# Fitting a minibinder to ATP synthase subunit delta

A lone methionine sits near the tail of the target, at one end of a site lined with leucines and glycines and edged with arginines. That target is ATP synthase subunit delta from Pseudomonadota, and its partner here is a 64-residue, three-helix minibinder. Every structure and outcome below is a computational prediction; nothing comes from an assay.

Target sequence: MAEKATIARPYARAAFEHARQHGSFDRWSQVLASASTVVGDGRVAKLLTNPKVKSSDLVGLIADVAGDALDEHSRNFLAMLADNRRLGLLPEIAAMFETLRAEIENVADVHVTSAVQLDDSQRQRLAGALRKRLDREVRLHCAVDPSLIGGAVVRSGDFVIDGSLKARLERLASAMVH

Starting binder: GLSPEERERKRRIERRKQIIKLLLRIASDSDATFKLLIAFIEKDPDGDMDDDDLYFVLRRILAQ

Predicted complex (target, then binder):
Amino acid sequence: MAEKATIARPYARAAFEHARQHGSFDRWSQVLASASTVVGDGRVAKLLTNPKVKSSDLVGLIADVAGDALDEHSRNFLAMLADNRRLGLLPEIAAMFETLRAEIENVADVHVTSAVQLDDSQRQRLAGALRKRLDREVRLHCAVDPSLIGGAVVRSGDFVIDGSLKARLERLASAMVH
Amino acid sequence: GLSPEERERKRRIERRKQIIKLLLRIASDSDATFKLLIAFIEKDPDGDMDDDDLYFVLRRILAQ
């Protein structure tokens, strides 16, 4: 039974949501990596259960290792864990945070509007081509618009490829008139 | 007869006519249309495939 994962999950989610909302993934990753390293040290691990060791001293040690990455929000986060006697969960919290970060930063949401519905093989090949071009994993969101005549319009953030036959034919027809 | 400028203009117009014909043929072939989409993604990194590149790609797809 993964009791640590259950208890750690709300903390990992909270750190992740804060990092996503404020664009601070790098800072949080450094703080949590520093914390995981400190807490994972065999000598420090023994101190976590010692009643004579103040939690504030352990937070201070983590803060020293994290250096400039530590800010008001991550300091408060560590203090909250310390107050709840949960500093020992930091390796699990860090691991979950990095999993969540990898899913968001390594996956592009790509919207594909095609003239004809794409089958599974076509979607897999399209995702492969886009993965190479975008240098990251992709998640396709497919829709159909027959007015494109053929092909598709592909959009992800500011990235747009209009690979529709409609657009190309209109462009060529305009060039022939002018 | 034609100047170098006039010959180049005539070549561009003829090439565009050829491309339009190929695109209309592609439009009726679902597999060819998908292959063209992949070519746009793979060969057009800046979204700027000129007429000669497009013509070459279309000929290759239709030859298959």

Each design makes one or more swaps in the running best, initially the starting binder.

## 1. p.Ile19Tyr

Ile19, in the binder's first helix, rests against the target's Leu172. With p.Ile19Tyr, predicted binding falls sharply. The binder can no longer be placed reliably, perhaps because the ring is too bulky for this spot.

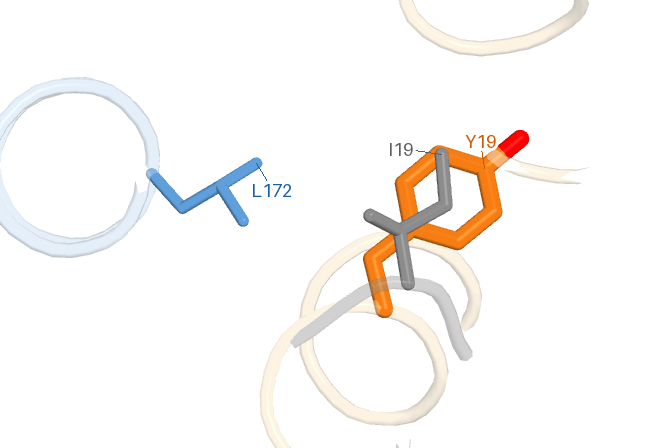
The p.Ile19Tyr swap beside target Leu172, with the old side chain gray, the new one orange and target residues blue. Each close-up shows one of several predicted models, with close polar atoms joined by dashes; the discussion ignores those that don't recur across predictions.

## 2. p.Leu24Ala and p.Met49Gln

The binder's Leu24 touches target Leu169, while Met49, in a loop, has no lasting contact. This variant's predicted binding is on par with the running best. Neither new residue holds on to the target, and binder Thr33 loses target Gly150, so those contacts seem dispensable. The swaps are left behind.

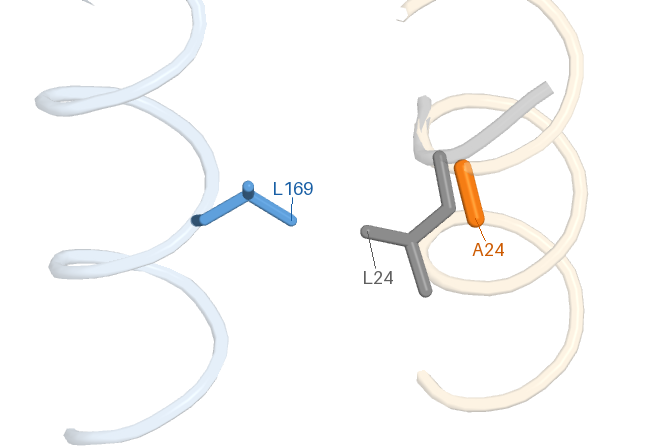
The p.Leu24Ala swap beside target Leu169.

## 3. p.Ile41Val

Ile41, in the binder's second helix, meets target Ala129, Leu130 and Ile161 and makes a backbone hydrogen bond to Arg133. Here's the takeaway for p.Ile41Val: predicted binding improves.

Valine keeps all of those contacts, and binder Leu37 now reaches target Leu126. Losing one methyl group may let the helix settle more snugly. This becomes the running best.

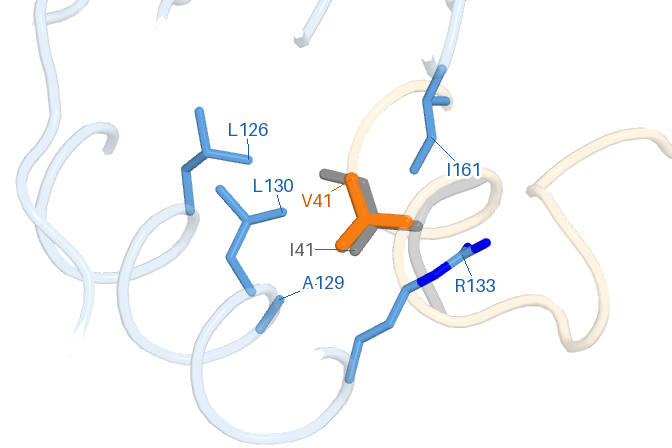
The p.Ile41Val swap among target Leu126, Ala129, Leu130, Arg133 and Ile161.

## 4. p.Ala27Gln, p.Thr33Ala, p.Asp53Glu and p.Leu58Ala

The binder's Ala27 grazes target Ile149 and Leu165, Thr33 leans on Leu165, and Asp53 and Leu58 have no stable contacts. Together, the swaps are probably neutral for predicted binding.

Gln27 meets Ile149 and Leu165 more fully, Ala33 only brushes target Gly151, and the other two stay clear. Gain and loss may cancel, and nothing is kept.

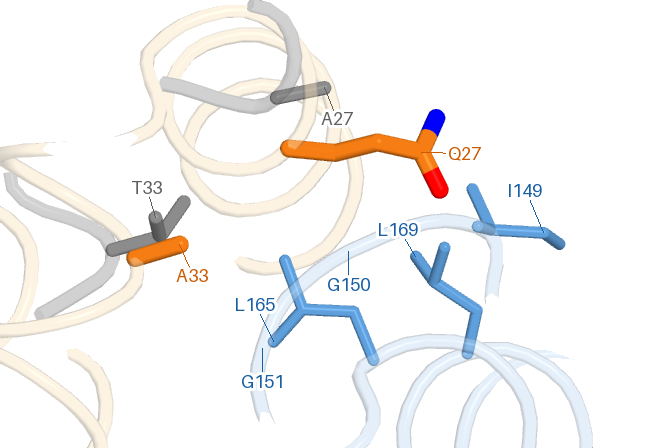
The p.Ala27Gln and p.Thr33Ala swaps near target Ile149, Gly150, Gly151, Leu165 and Leu169.

## 5. p.Val41Ala

The binder's Val41 nestles against target Ala129, Leu130 and Ile161. In the prediction, p.Val41Ala looks like a far worse binder than the running best. The backbone hydrogen bond to Arg133 survives, but the nonpolar contacts vanish. Alanine is probably too short to fill the space valine fits.

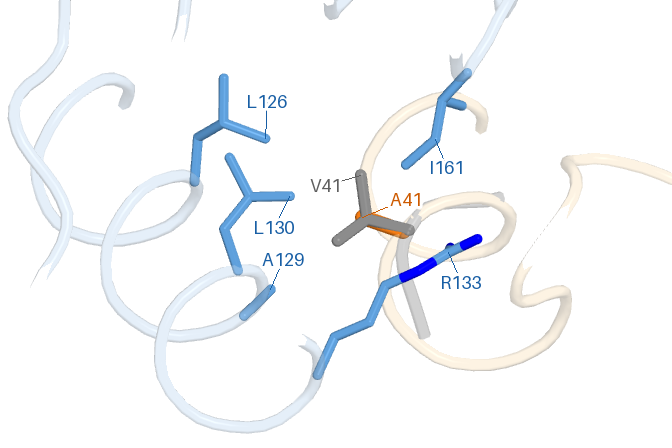
The p.Val41Ala swap among target Leu126, Ala129, Leu130, Arg133 and Ile161.

## 6. p.Ile19Val

Back to the binder's Ile19 and its neighbor, target Leu172. With p.Ile19Val, computed binding appears greatly diminished, and no dependable binding arrangement emerges. Since both a larger and a smaller residue fare badly, this position seems to need a close match to isoleucine's shape.

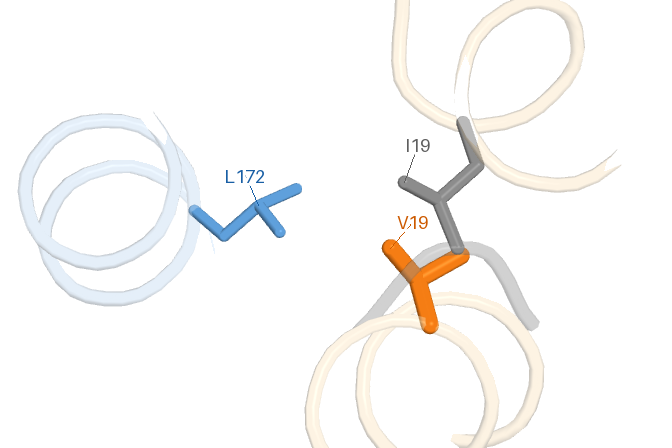
The p.Ile19Val swap beside target Leu172.

## 7. p.Thr33Asn and p.Pro45Val

The binder's Thr33 touches target Leu165, and Pro45 skims target Arg133. This variant's predicted binding is weaker than that of the running best.

Asn33 contacts Gly150 and Leu165 and hydrogen-bonds to the backbone of Gly151, while Val45 still skims Arg133. The contacts don't explain the decline. Burying an amide or losing proline's rigidity could each carry a cost.

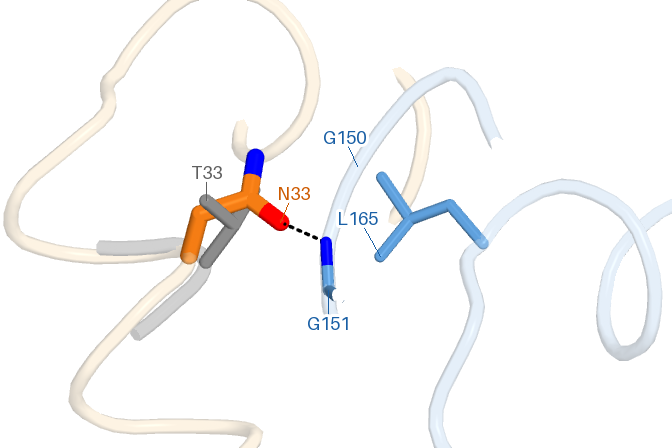
The p.Thr33Asn swap near target Gly150, Gly151 and Leu165.

## 8. p.Ala27Ile and p.Phe34Glu

The binder's Ala27 lightly touches target Ile149 and Leu165, while Phe34 lies against Leu118, Gln122, Arg125 and Leu126. The takeaway for this pair: predicted binding deteriorates badly.

The binder's placement becomes uncertain. A charged glutamate is a poor substitute for a ring between leucines, making it the likelier culprit, though this design cannot separate the swaps.

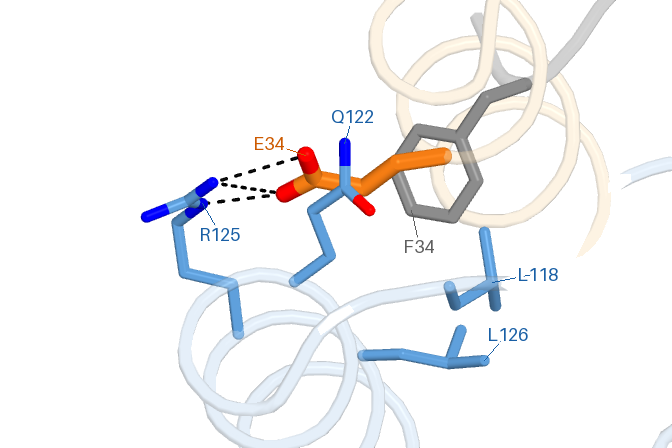
The p.Phe34Glu swap among target Leu118, Gln122, Arg125 and Leu126.

## 9. p.Arg16Tyr, p.Leu23Asn, p.Ala27Ile and p.Ser30Ala

The binder's Arg16 lies along target Leu172, Ala175 and Met176, and Leu23 meets Leu169. Ala27 brushes Ile149 and Leu165, and Ser30 brushes Gln122. This combination is predicted to be a much worse binder.

Tyr16 trades Met176 for Arg171, Asn23 moves to Leu165, Ile27 presses on Ile149 and Leu165, and Ala30 changes little. Binder Arg9 and Ile13 gain contacts near the target's tail, but Lys17, Ile19 and Thr33 lose theirs. The first helix may have shifted, with no single swap clearly responsible.

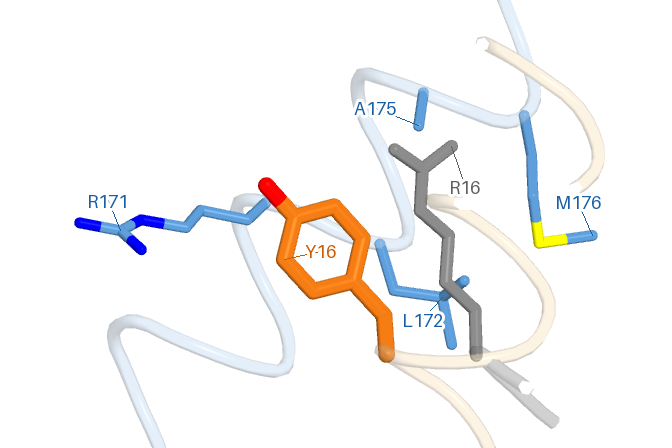
The p.Arg16Tyr swap near target Arg171, Leu172, Ala175 and Met176.

## 10. p.Leu23Val and p.Ala27Arg

The binder's Leu23 rests on target Leu169, with Ala27 just reaching Ile149 and Leu165. The modelled variant looks like a worse binder than the running best.

Val23 keeps Leu169, and Arg27 only grazes Ile149, Gly150 and Leu165. Valine's weaker taste for helices, or a charge beside nonpolar residues, might explain what the contacts do not.

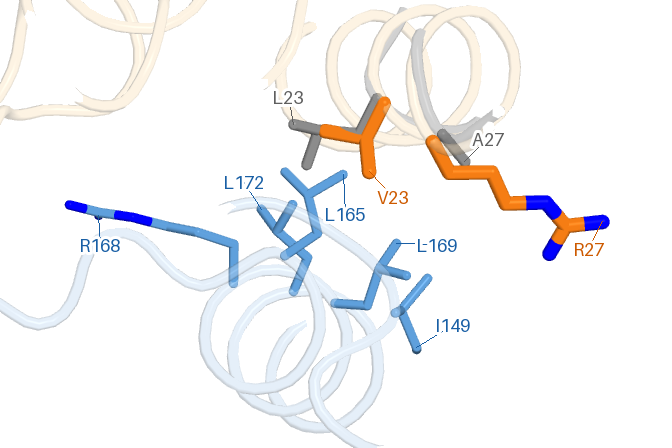
The p.Leu23Val and p.Ala27Arg swaps near target Ile149, Leu165, Arg168, Leu169 and Leu172.

## 11. p.Leu37Tyr

The binder's Leu37 sits against target Leu126 and Ala152. With p.Leu37Tyr, predicted binding drops steeply, and the binder finds no convincing position. The target's strand probably lies too close to admit an aromatic ring.

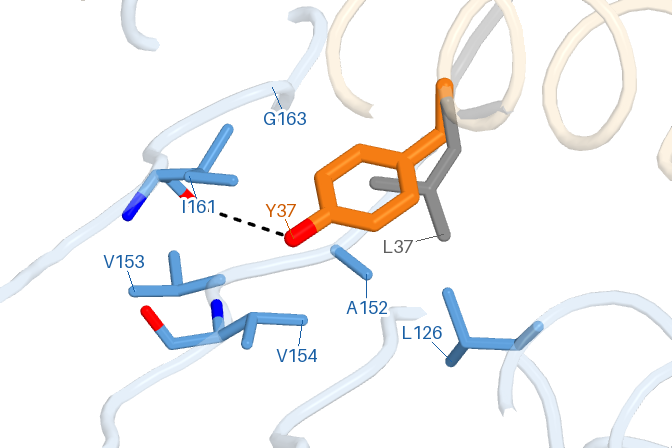
The p.Leu37Tyr swap near target Leu126, Ala152, Val153, Val154, Ile161 and Gly163.

## 12. p.Leu36His

The binder's Leu36 makes only glancing contact with target Leu165. This variant's predicted binding is far weaker than that of the running best, with no trustworthy model of the complex. Such a light contact hardly explains it; leucine may also support the binder's own fold.

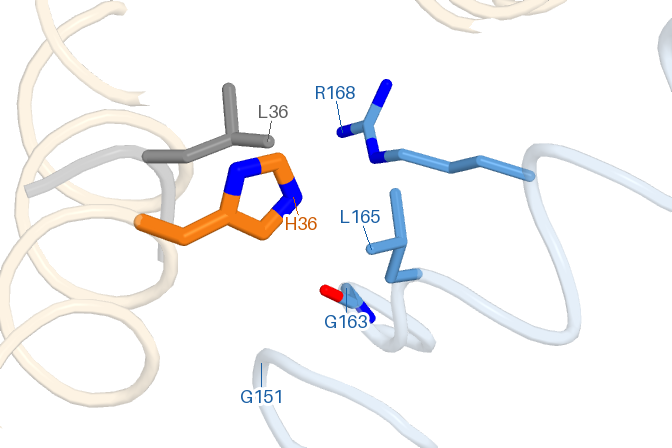
The p.Leu36His swap near target Gly151, Gly163, Leu165 and Arg168.

## 13. p.Asp44Arg and p.Asp48Glu

In the binder's loop, Asp44 has no persistent contact, while Asp48 forms a salt bridge with target Arg168. The upshot for this pair: predicted binding improves.

Arg44 grazes target Lys132 and Arg133, and Glu48 gives up the salt bridge. Binder Leu23 gains contact with Arg168, while Phe40 loses a backbone hydrogen bond to Arg133. These changes offer no clear explanation, but both swaps enter the running best.

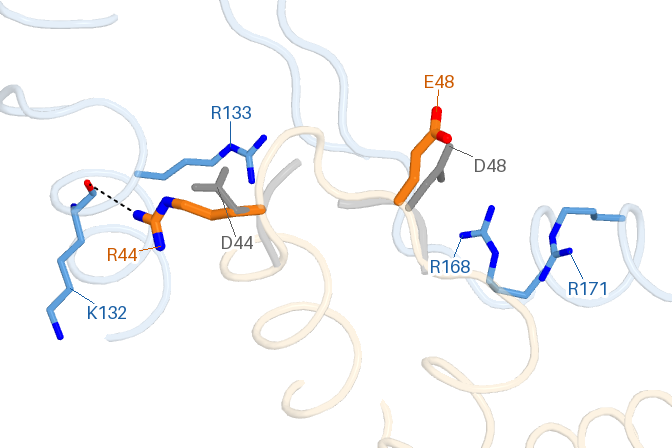
The p.Asp44Arg and p.Asp48Glu swaps near target Lys132, Arg133, Arg168 and Arg171.

## 14. p.Ala27Ile

The binder's Ala27 is still only just in reach of target Ile149 and Leu165. On its own, p.Ala27Ile is probably neutral for predicted binding.

Ile27 fills out both contacts, but binder Thr33 loses target Gly150. The swap is not kept, though its mildness suggests that other swaps drove the losses in designs 8 and 9.

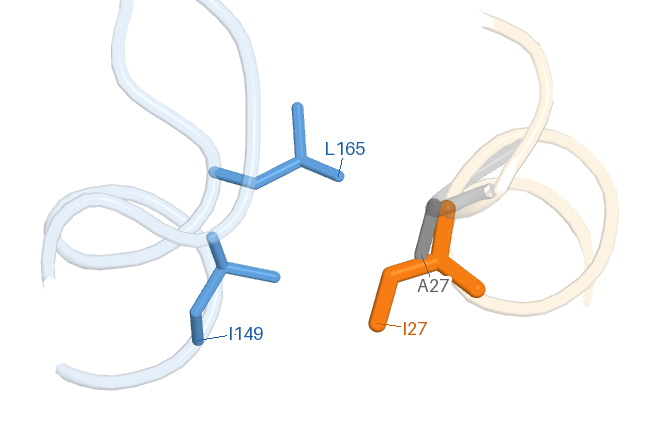
The p.Ala27Ile swap beside target Ile149 and Leu165.

## 15. p.Lys10Arg, p.Thr33Ala, p.Lys35Asp and p.Leu37Ala

The binder's Lys10 and Lys35 have no regular target partners. Thr33 touches target Gly150 and Leu165, and Leu37 touches Leu126 and Ala152. In the prediction, this variant looks like a better binder than the running best.

Arg10 stays clear, Ala33 keeps Gly150, and Ala37 lies against Gly151, Ala152 and Gly163. Asp35 forms a salt bridge with target Arg125. Binder Ser30 also reaches Val116 and Asp31 hydrogen-bonds to Gln122, although Arg44 comes near the like-charged Arg133.

Small side chains may let the helix approach the glycine-rich surface while the new charge pair secures its edge. No swap can claim sole credit, and all four carry forward.

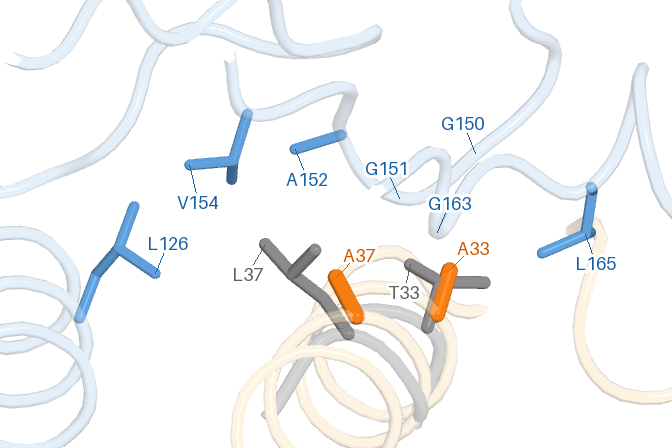
The p.Leu37Ala and p.Thr33Ala swaps near target Leu126, Gly150, Gly151, Ala152, Val154, Gly163 and Leu165.

## 16. p.Phe40Leu and p.Asp51Pro

The binder's Phe40 lies against target Gly163 and Arg168, and Asp51, in the third helix, skims Leu172. With these swaps, predicted binding appears much diminished.

Leu40 keeps both partners and Pro51 has no lasting contact. Binder Val41 picks up Ile161, and Arg44 moves away from Arg133. Leucine may cover the surface less well than a flat ring, or proline may disturb the helix. Both are left behind.

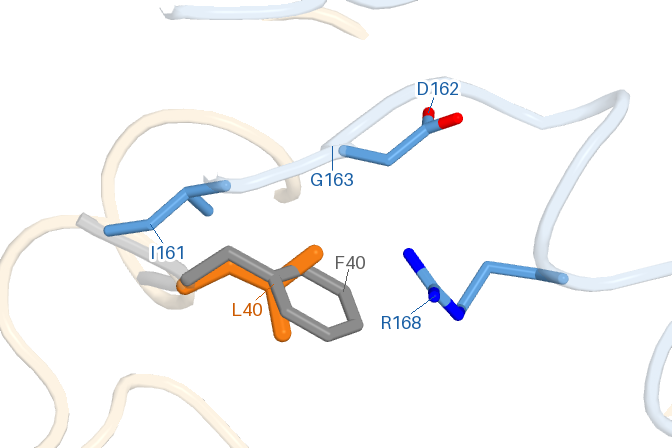
The p.Phe40Leu swap near target Ile161, Asp162, Gly163 and Arg168.

## What this target wants

Design 15 is the overall best, predicted to bind far better than the start, with a confidently modelled interface. It carries p.Lys10Arg, p.Thr33Ala, p.Lys35Asp, p.Leu37Ala, p.Ile41Val, p.Asp44Arg and p.Asp48Glu.

Final binder: GLSPEERERRRRIERRKQIIKLLLRIASDSDAAFDLAIAFVEKRPDGEMDDDDLYFVLRRILAQ

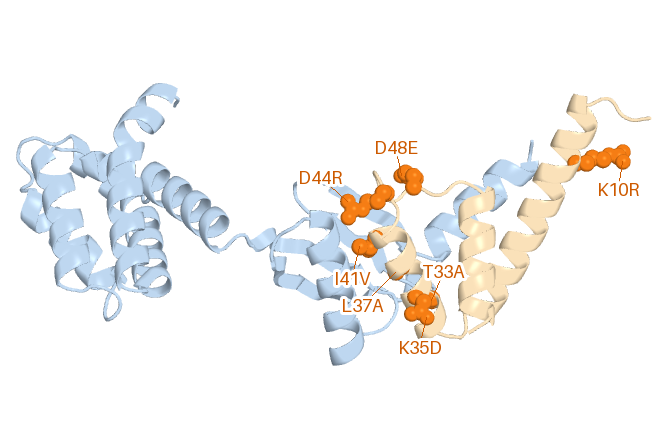
The final complex, with the target pale blue, the binder pale orange and side chains that differ from the start as orange spheres.

The predictions favor a closely fitted nonpolar center. On the binder's first helix, that means Ile19 against target Leu172, flanked by Arg16, Ile20 and Leu23. On the second, it means Phe34 between target Leu118 and Leu126, Phe40 over Gly163 and Arg168, and Val41 against Ala129 and Leu130, with Leu36 retained.

The best combination also puts alanines at binder positions 33 and 37, facing the target's glycines, and acids around the rim: Asp31 with target Gln122, Asp35 with Arg125 and, in the final model, Glu48 with Arg171.

The predictions argue against tyrosine or valine at binder position 19, histidine at 36, tyrosine at 37 and alanine at 41. Less certainly, they discourage a charge at 34, and leucine at 40 paired with proline at 51. Extra contact at 27 brings no evident gain, so fit appears to matter more than added bulk.